Q: The target is a nuclear transport factor 2 family protein from an unclassified Nitrospira: MNAALMDAKQLASRYMHIVFENGDLDELYQIFHPALQFEGPLFKFASAEEYIEALKNSPPEHFGYEMIYAFEHDTTTCLIYRFTKPGVTTTMAQTFEVHHNRITHIHLIFDSSALQT

The starting binder is a nanobody: QVQLVESGGGLVQAGGSLRLSCAASRRTSSNFILAWFRQAPGKEREFVAKIIIVGGIITYGDSVKGRFTISRDNAEYLVYLQMDSLKPEDTAVYYCAAISALPLLFGNGEFDYWGQGTQVTVSS

Backbone model:
């Protein structure tokens, strides 16, 4: 893939493939800035290594997503998608801010009560 | 690895108060959910209270709402359960538990770390 042609939407799509579609988590080092900031209702991370290590330590479960919207503004892509796993369905909004062909900031938004107990 | 140790259990008269403490063997990151559960003899384990460290969101079980307060001390890696207006029905072994928030979302949601429990007995 030509790195000069990857914009925020392309990087966000690659992230979704790696994380939700059984991709190689080590490839996240290719798309994350080392100082990645991740913020969500349940967790936050202050570096790419911290987030990638946490993902590697999470056992896989049966889950999926269905894309609803993708919006772009400047260097940021916002994905709206329906997250599903056994007993859980929730709509997520996730933004990806890109600088120098790397994701530097991710914000994840969803109603955490959907994960009950 | 995180090891959890509860303390503060004991015998108390109905209407009284107790404060349970849970000490972690190492700093839990902001990405943990900490909880109290209890189990009376012959009954299933019951959710009592939890705190999502990111954002400080607190949830209580219906049977203890308004009487129990969960809190934590960041400097001491301690979680507390203040139990007021105790009833004989609160008699149980109380367990401290923890899970990383990412396994909650992407995993099976089972709490991974459990203390050995502390007995609370409320006499009438």
């Amino acid at each position: 893939m030509n790195a000069a042609l990857m914009d925020a939407k392309q990087l966000a799509s690659r992230y979704m493939h790696i994380v939700f579609e059984n991709g190689d988590l080590d490839e996240l080092y290719q798309i994350f800035h080392p100082a990645l900031q991740f913020e969500g209702p349940l967790f936050k991370f202050a570096s790419a290594e911290e987030y990638i290590e946490a993902l590697k330590n999470s056992p896989p479960e049966h889950f999926g997503y269905e894309m609803i919207y993708a919006f772009e503004h400047d260097t940021t892509t916002c994905l709206i998608y329906r997250f599903t796993k056994p007993g859980v369905t929730t709509t997520m909004a996730q933004t990806f801010e890109v600088h120098h062909n790397r994701i530097t900031h991710i914000h994840l938004i969803f109603d955490s009560s959907a994960l009950q107990t | 690895q995180v090891q959890l140790v509860e303390s503060g259990g004991g015998l108390v008269q109905a209407g009284g108060s107790l404060r349970l403490s849970c000490a972690a063997s190492r700093r839990t990151s902001s990405n943990f959910i900490l909880a109290w559960f209890r189990q009376a003899p012959g009954k299933e384990r019951e959710f009592v209270a939890k705190i999502i460290i990111v954002g400080g969101i607190i949830t209580y079980g219906d049977s203890v709402k308004g009487r129990f307060t969960i809190s934590r001390d960041n400097a001491e890696y301690l979680v507390y359960l203040q139990m007021d207006s105790l009833k004989p029905e609160d008699t149980a072994v109380y367990y401290c538990a923890a899970i990383s928030a990412l396994p909650l979302l992407f995993g099976n949601g089972e709490f991974d770390y459990w203390g050995q429990g502390t007995q609370v007995t409320v006499s009438s």

A: Every structure and binding outcome here is predicted rather than measured.

Q: Numbering sequentially along each chain, binder Phe106 in CDR3 rests against target Phe20, Leu55, Phe63 and Phe83. How does Phe106Ala look for binding?

A: Very poor; predicted binding deteriorates sharply from the starting design, which remains our reference. No reliable complex emerges, probably because alanine leaves that hydrophobic pocket unfilled.

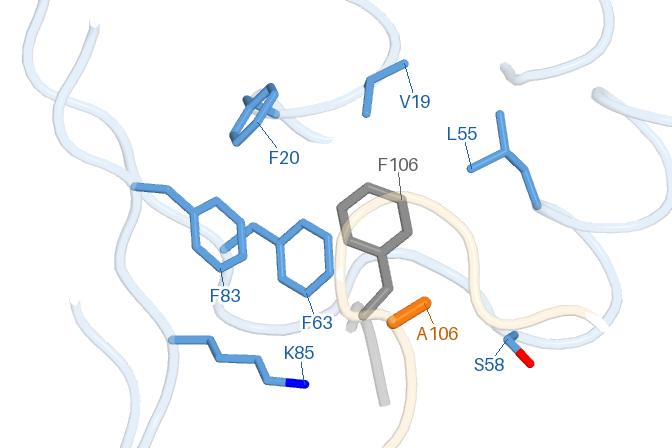
Phe106Ala, with the old side chain gray, the new one orange, and target residues including Phe20, Leu55, Phe63 and Phe83 blue. These views use one predicted model apiece and draw its polar contacts as dashes; the description keeps to bonds found in a majority of the models.

Q: Binder Leu104 touches target Leu115, and its backbone, like Gly107's, hydrogen-bonds to target Lys85. Do Leu104Phe and Gly107Leu strengthen, weaken or preserve binding?

A: They weaken it, by this estimate, and the binder's placement becomes uncertain. The extra bulk may disturb the backbone that holds Lys85.

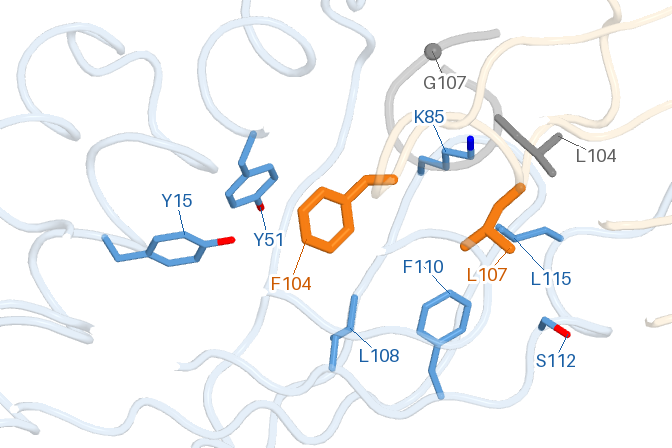
Leu104Phe and Gly107Leu overlaid on the reference pose, near target Lys85 and Leu115.

Q: Binder Lys50 grazes target Thr117, Ile52 meets Leu42, Ala101 meets Leu42 and Phe43, and Leu104 engages Lys85 and Leu115. Are Lys50Val, Ile52His, Ala101Asp and Leu104Trp likely to make the binder stickier?

A: No, likely far less sticky, with no dependable binding position. Burying aspartate's charge against hydrophobic residues could be costly, though any of the four may contribute.

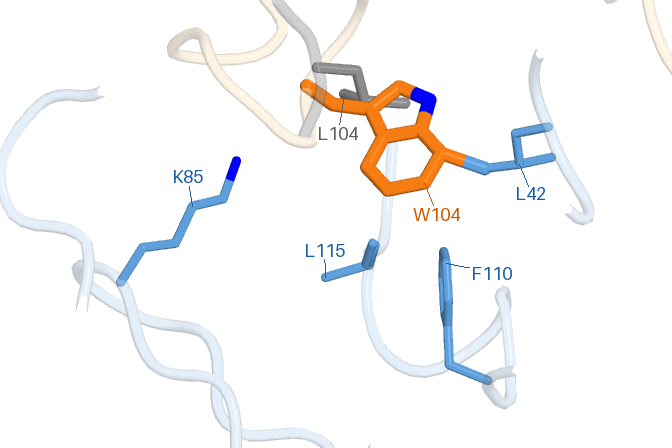
Leu104Trp with target Leu42, Lys85, Phe110 and Leu115.

Q: Binder Leu105 contacts target Phe43, Phe83, Met92 and Leu115 and, like Gly107, bonds to Lys85. Phe106 fills its pocket, and Asn108 brushes target Glu61. How do Leu105Met, Phe106Leu, Gly107Leu and Asn108Leu look?

A: Poor; modelled binding deteriorates greatly, and the contacts are unresolved. All the replacements are hydrophobic, suggesting that shape matters as well as greasiness.

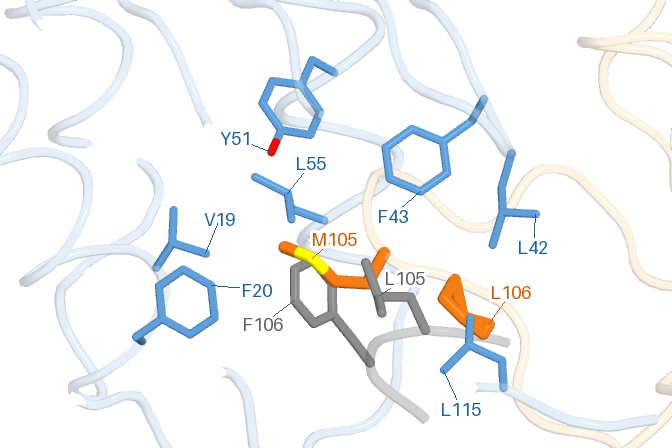
Phe106Leu and Leu105Met overlaid on the reference pose, near target Phe20, Phe43 and Leu55.

Q: In CDR1, binder Asn31 lies against target Phe43 and Phe45 and hydrogen-bonds to the Lys44 backbone. What is your best estimate for Asn31Phe?

A: It weakens binding severely, by this estimate, leaving no convincing complex. Phenylalanine's side chain cannot make that hydrogen bond and may be too large here.

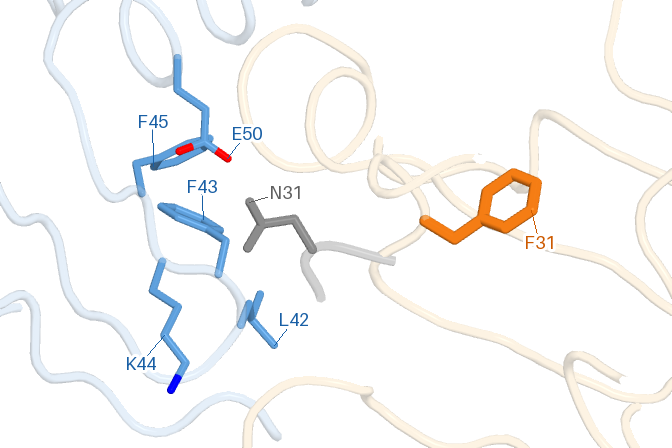
Asn31Phe overlaid on the reference pose, near target Phe43, Lys44 and Phe45.

Q: Binder Val54 in CDR2 covers target Leu42, Phe43 and Lys44, while Leu102 meets Phe43, Phe45, Ala54 and Leu55. Would Val54Phe and Leu102Ile, with Phe106His in the pocket and Gly107His beside target Lys85, make it stickier?

A: No, likely much less sticky, and its orientation is unclear. Polar histidine may suit the pocket badly, but this variant cannot single it out.

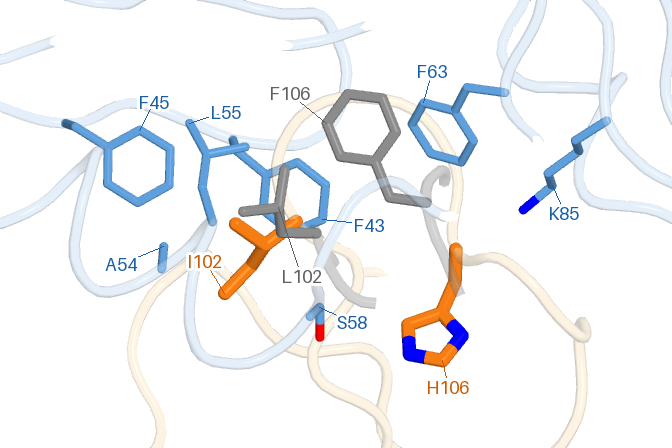
Leu102Ile and Phe106His with target Phe43, Phe45, Leu55 and Phe63.

Q: How does Leu104Val look, where the binder's leucine touches target Leu115 and bonds through its backbone to Lys85?

A: Promising: predicted binding improves, and this becomes the reference. Valine keeps both interactions and adds target Leu42. Its compact, beta-branched shape may fit better between the two target leucines.

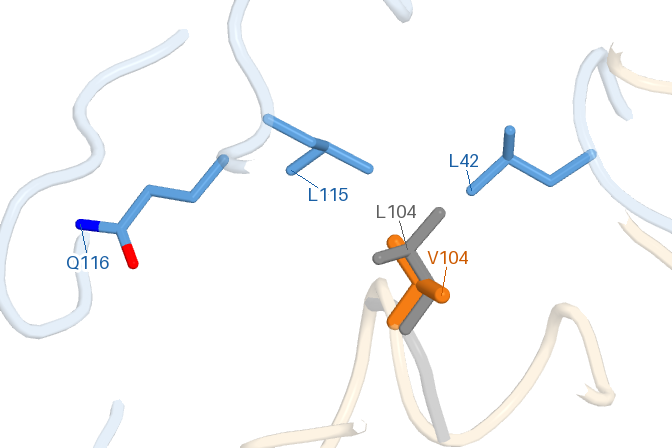
Leu104Val with target Leu42, Leu115 and Gln116.

Q: Binder Val54, Leu102 and Leu105 surround target Phe43, with Leu105 now also reaching Phe110, while Asn108 skims Glu61. Do Val54Thr, Leu102Ile, Leu105Tyr and Asn108Lys strengthen, weaken or preserve binding?

A: They weaken it greatly, by this estimate, and no trustworthy interface forms. Threonine and tyrosine may push hydroxyl groups into nonpolar surroundings.

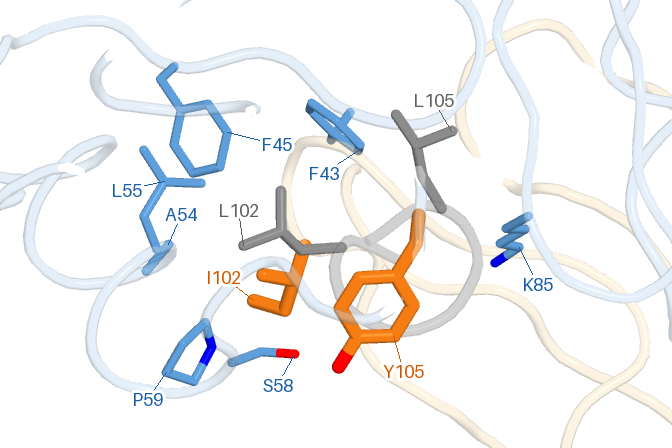
Leu105Tyr and Leu102Ile overlaid on the reference pose, near target Phe43, Leu55 and Lys85.

Q: Binder Phe106 now contacts target Val19, Leu55, Pro60 and Phe63. Ala101 and Leu102 adjoin target Phe43, and Gly107 bonds to Lys85. Are Ala101Pro, Leu102Phe, Phe106Tyr and Gly107Leu likely to make it stickier?

A: No, likely far less sticky, without a settled binding mode. Every replacement is larger, so crowding or distortion of CDR3 is plausible.

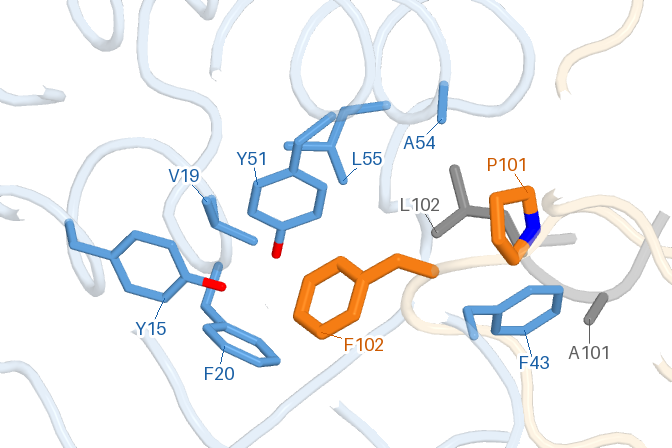
Leu102Phe and Ala101Pro with target Phe43, Tyr51, Ala54 and Leu55.

Q: Binder Asn31 bonds to target Lys44, Leu102 and Phe106 share Leu55, and Asn108 grazes Glu61. How do Asn31Val, Leu102Tyr, Phe106Ile and Asn108Leu look?

A: Poor; computed binding falls steeply, and the binder cannot be placed reliably. Losing both asparagine's hydrogen bond and the pocket's aromatic ring could explain it.

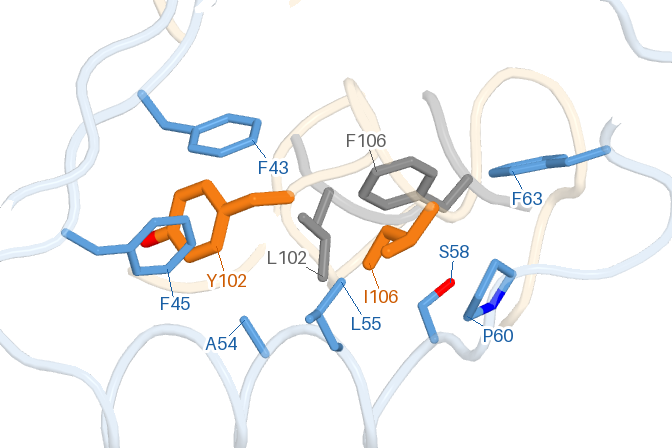
Phe106Ile and Leu102Tyr with target Phe43, Leu55, Pro60 and Phe63.

Q: Binder Leu102 sits against target Phe43, Phe45, Ala54 and Leu55, while Phe111 has no lasting target contact. What is your estimate for Leu102Ile with Phe111Tyr?

A: They strengthen binding, by this estimate, and both join the reference. Ile102 keeps those partners except Leu55, and Tyr111 just reaches target Thr117. Isoleucine's branching may steady the loop, but the contacts do not clearly explain the gain.

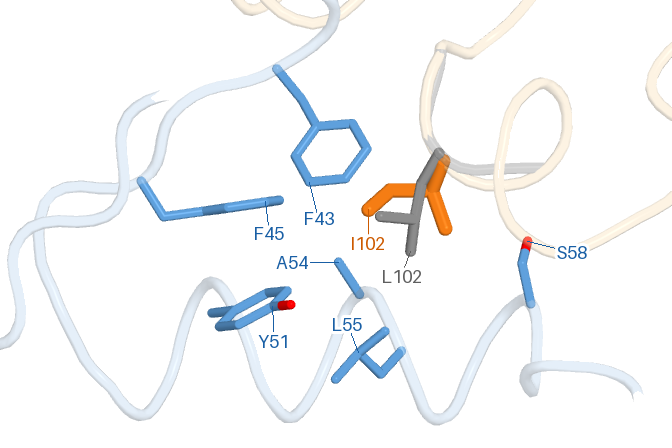
Leu102Ile with target Phe43, Phe45, Ala54 and Leu55.

Q: Binder Asn31, Ala101 and Ile102 all touch target Phe43, and Ile57 brushes Ser112. Would Asn31Ser, Ile57Arg, Ala101Gly and Ile102Leu make it stickier?

A: No, likely much less sticky, with no credible complex. Altering three neighbours of Phe43 may loosen the packing, or the added charge may interfere.

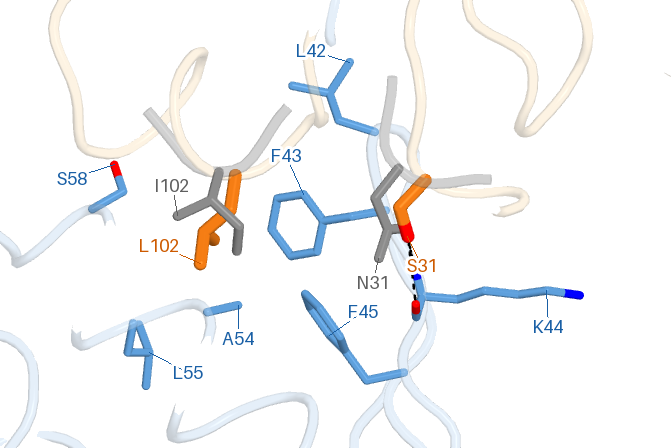
Ile102Leu and Asn31Ser with target Phe43, Lys44 and Phe45.

Q: Binder Lys50 now hydrogen-bonds to target Thr117. Phe106 nestles among target Val19, Phe20, Phe43, Leu55, Pro60 and Phe63, its backbone bonded to Glu61's. How do Lys50Thr and Phe106Leu look?

A: Poor; predicted binding deteriorates heavily, and the arrangement is uncertain. Threonine may be too short to reach Thr117, and leucine may underfill the pocket.

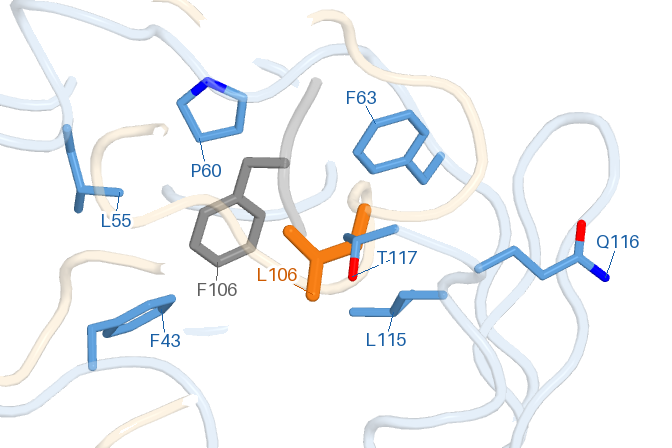
Phe106Leu overlaid on the reference pose, near target Phe43, Leu55, Pro60 and Phe63.

Q: Binder Val54 lies on target Leu42, Phe43 and Lys44. Does Val54Leu alone strengthen, weaken or preserve binding?

A: It weakens it, by this estimate. Leucine touches the same residues, so the contacts offer no explanation; perhaps the shorter valine fits this target loop more comfortably.

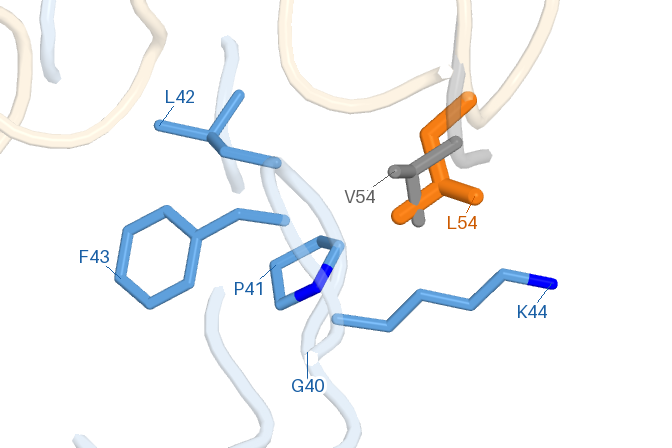
Val54Leu with target Leu42, Phe43 and Lys44.

Q: Binder Ile102 contacts target Phe43, Phe45 and Ala54. Is Ile102Leu, together with that same Val54Leu, likely to make it stickier?

A: No, likely far less sticky than the reference. Leu54 keeps valine's partners, Leu102 trades target Phe45 for Leu55, and binder Leu105 gains target Met92. The drop exceeds that for Val54Leu alone, suggesting isoleucine suits position 102 better.

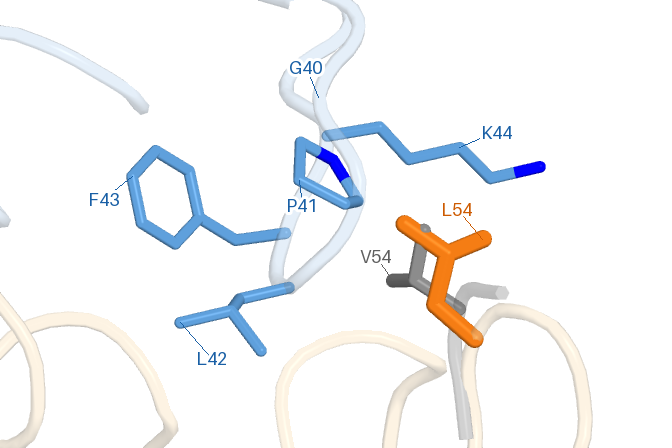
Val54Leu beside the target stretch from Gly40 to Lys44.

Q: Binder Leu34 and Ser100 make no consistent target contact, Ala101 meets target Leu42 and Phe43, and Pro103 meets Ser58. How do Leu34Val, Ser100His, Ala101Gly and Pro103Ser look?

A: Promising: modelled binding improves, and all four enter the reference. Val34 still lacks a steady partner. His100 grazes target Phe45 and Ala54, Gly101 skims Leu42 and Phe43, and Ser103 brushes Ser58, Pro59 and Lys85.

Nearby, binder Ile102 gains target Tyr51 and Leu55, while Phe106 gains Phe83 but loses Pro60 and the Glu61 bond. A more flexible CDR3 may seat its hydrophobic residues better, though no single substitution can take the credit.

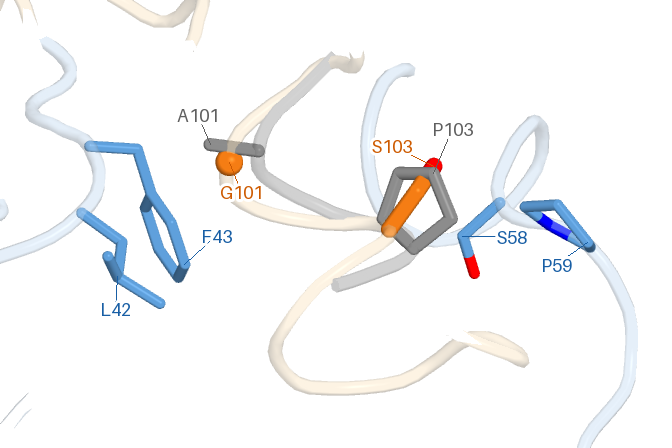
Pro103Ser and Ala101Gly with target Leu42, Phe43, Ser58 and Pro59.

Q: Binder Ile102 and Ser103 have those contacts, Asn31 engages target Phe43 and Lys44, and Ile57 grazes Ser112. What is your estimate for Asn31Ser, Ile57Val, Ile102Leu and Ser103Thr?

A: They weaken binding, by this estimate. Ser31 preserves asparagine's interactions, Val57 loses contact, Thr103 hydrogen-bonds to target Ser58, and binder Phe106 gains target Phe20 and Pro60. However, Leu102 gives up target Phe45 and Tyr51, which may outweigh those gains.

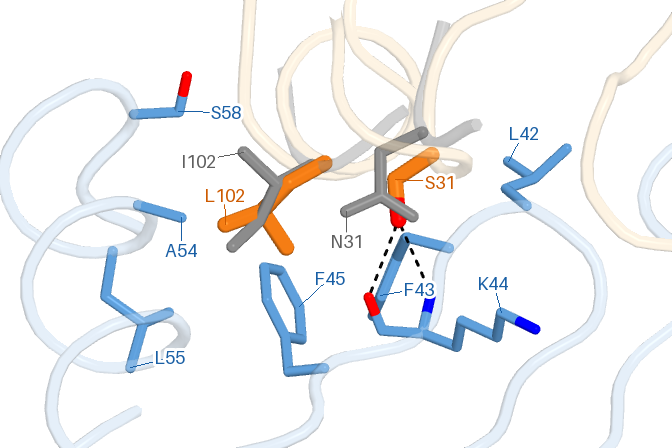
Ile102Leu and Asn31Ser with target Phe43, Lys44, Phe45 and Leu55.

Q: Binder Asn31 bonds to target Lys44, Ile52 touches Leu42, Leu105 meets Phe43, Phe83 and Leu115, and Asp112 skims Pro59. Would Asn31Met, Ile52Trp, Leu105Val and Asp112Trp make it stickier?

A: No, likely far less sticky. Val105 keeps its contacts and, like binder Phe32, gains target Leu42, while Trp112 reaches target Ala54, Asn57 and Ser58. But Met31 disengages, Trp52 shifts to target Gln116, and binder Val54 loses Leu42 and Phe43. The new packing apparently cannot replace the original grip on that target loop.

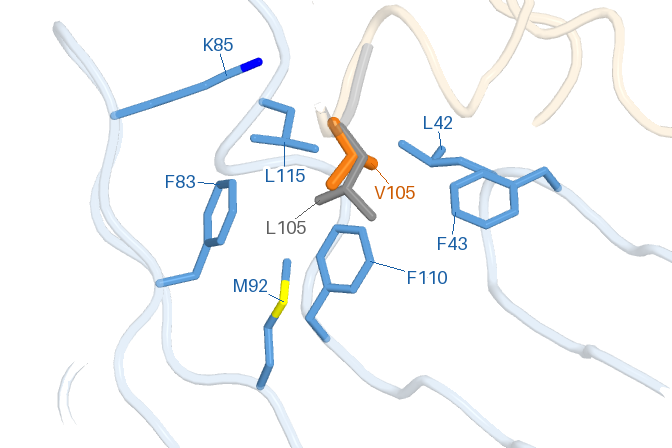
Leu105Val with target Leu42, Phe43, Phe83 and Leu115.

Q: Which design is best overall?

A: The reference carrying Leu34Val, Ser100His, Ala101Gly, Leu102Ile, Pro103Ser, Leu104Val and Phe111Tyr, with a confidently modelled interface and far better predicted binding than the start: QVQLVESGGGLVQAGGSLRLSCAASRRTSSNFIVAWFRQAPGKEREFVAKIIIVGGIITYGDSVKGRFTISRDNAEYLVYLQMDSLKPEDTAVYYCAAIHGISVLFGNGEYDYWGQGTQVTVSS

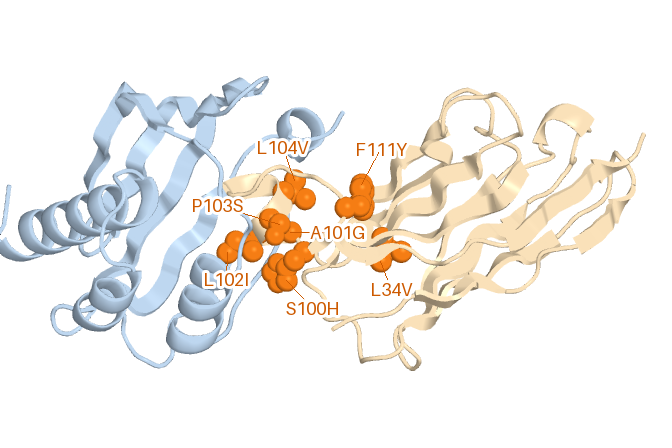
The final complex, with the target pale blue, the binder pale orange and side chains that differ from the start as orange spheres.

Q: What does this target want from a binder?

A: The predictions favor a closely fitted hydrophobic CDR3. They prefer phenylalanine at binder position 106, against target Val19, Leu55, Phe63 and Phe83, and isoleucine at 102, between target Phe43, Phe45 and the helix bearing Tyr51. Binder Val104 and Leu105 supply aliphatic packing around target Leu115, and their backbones join Gly107's in holding target Lys85. Small residues at 101 and 103 may help, but are favored only in combination.

Along target Leu42 to Lys44, the predictions favor binder Ile52, a compact Val54 and a small hydrogen-bonding side chain such as Asn31. They disfavor stripping the ring from 106 or adding bulk at 31 or 54. Every variant replacing Leu105 or Gly107 also fares worse, though always alongside other substitutions, so both are sensible to keep.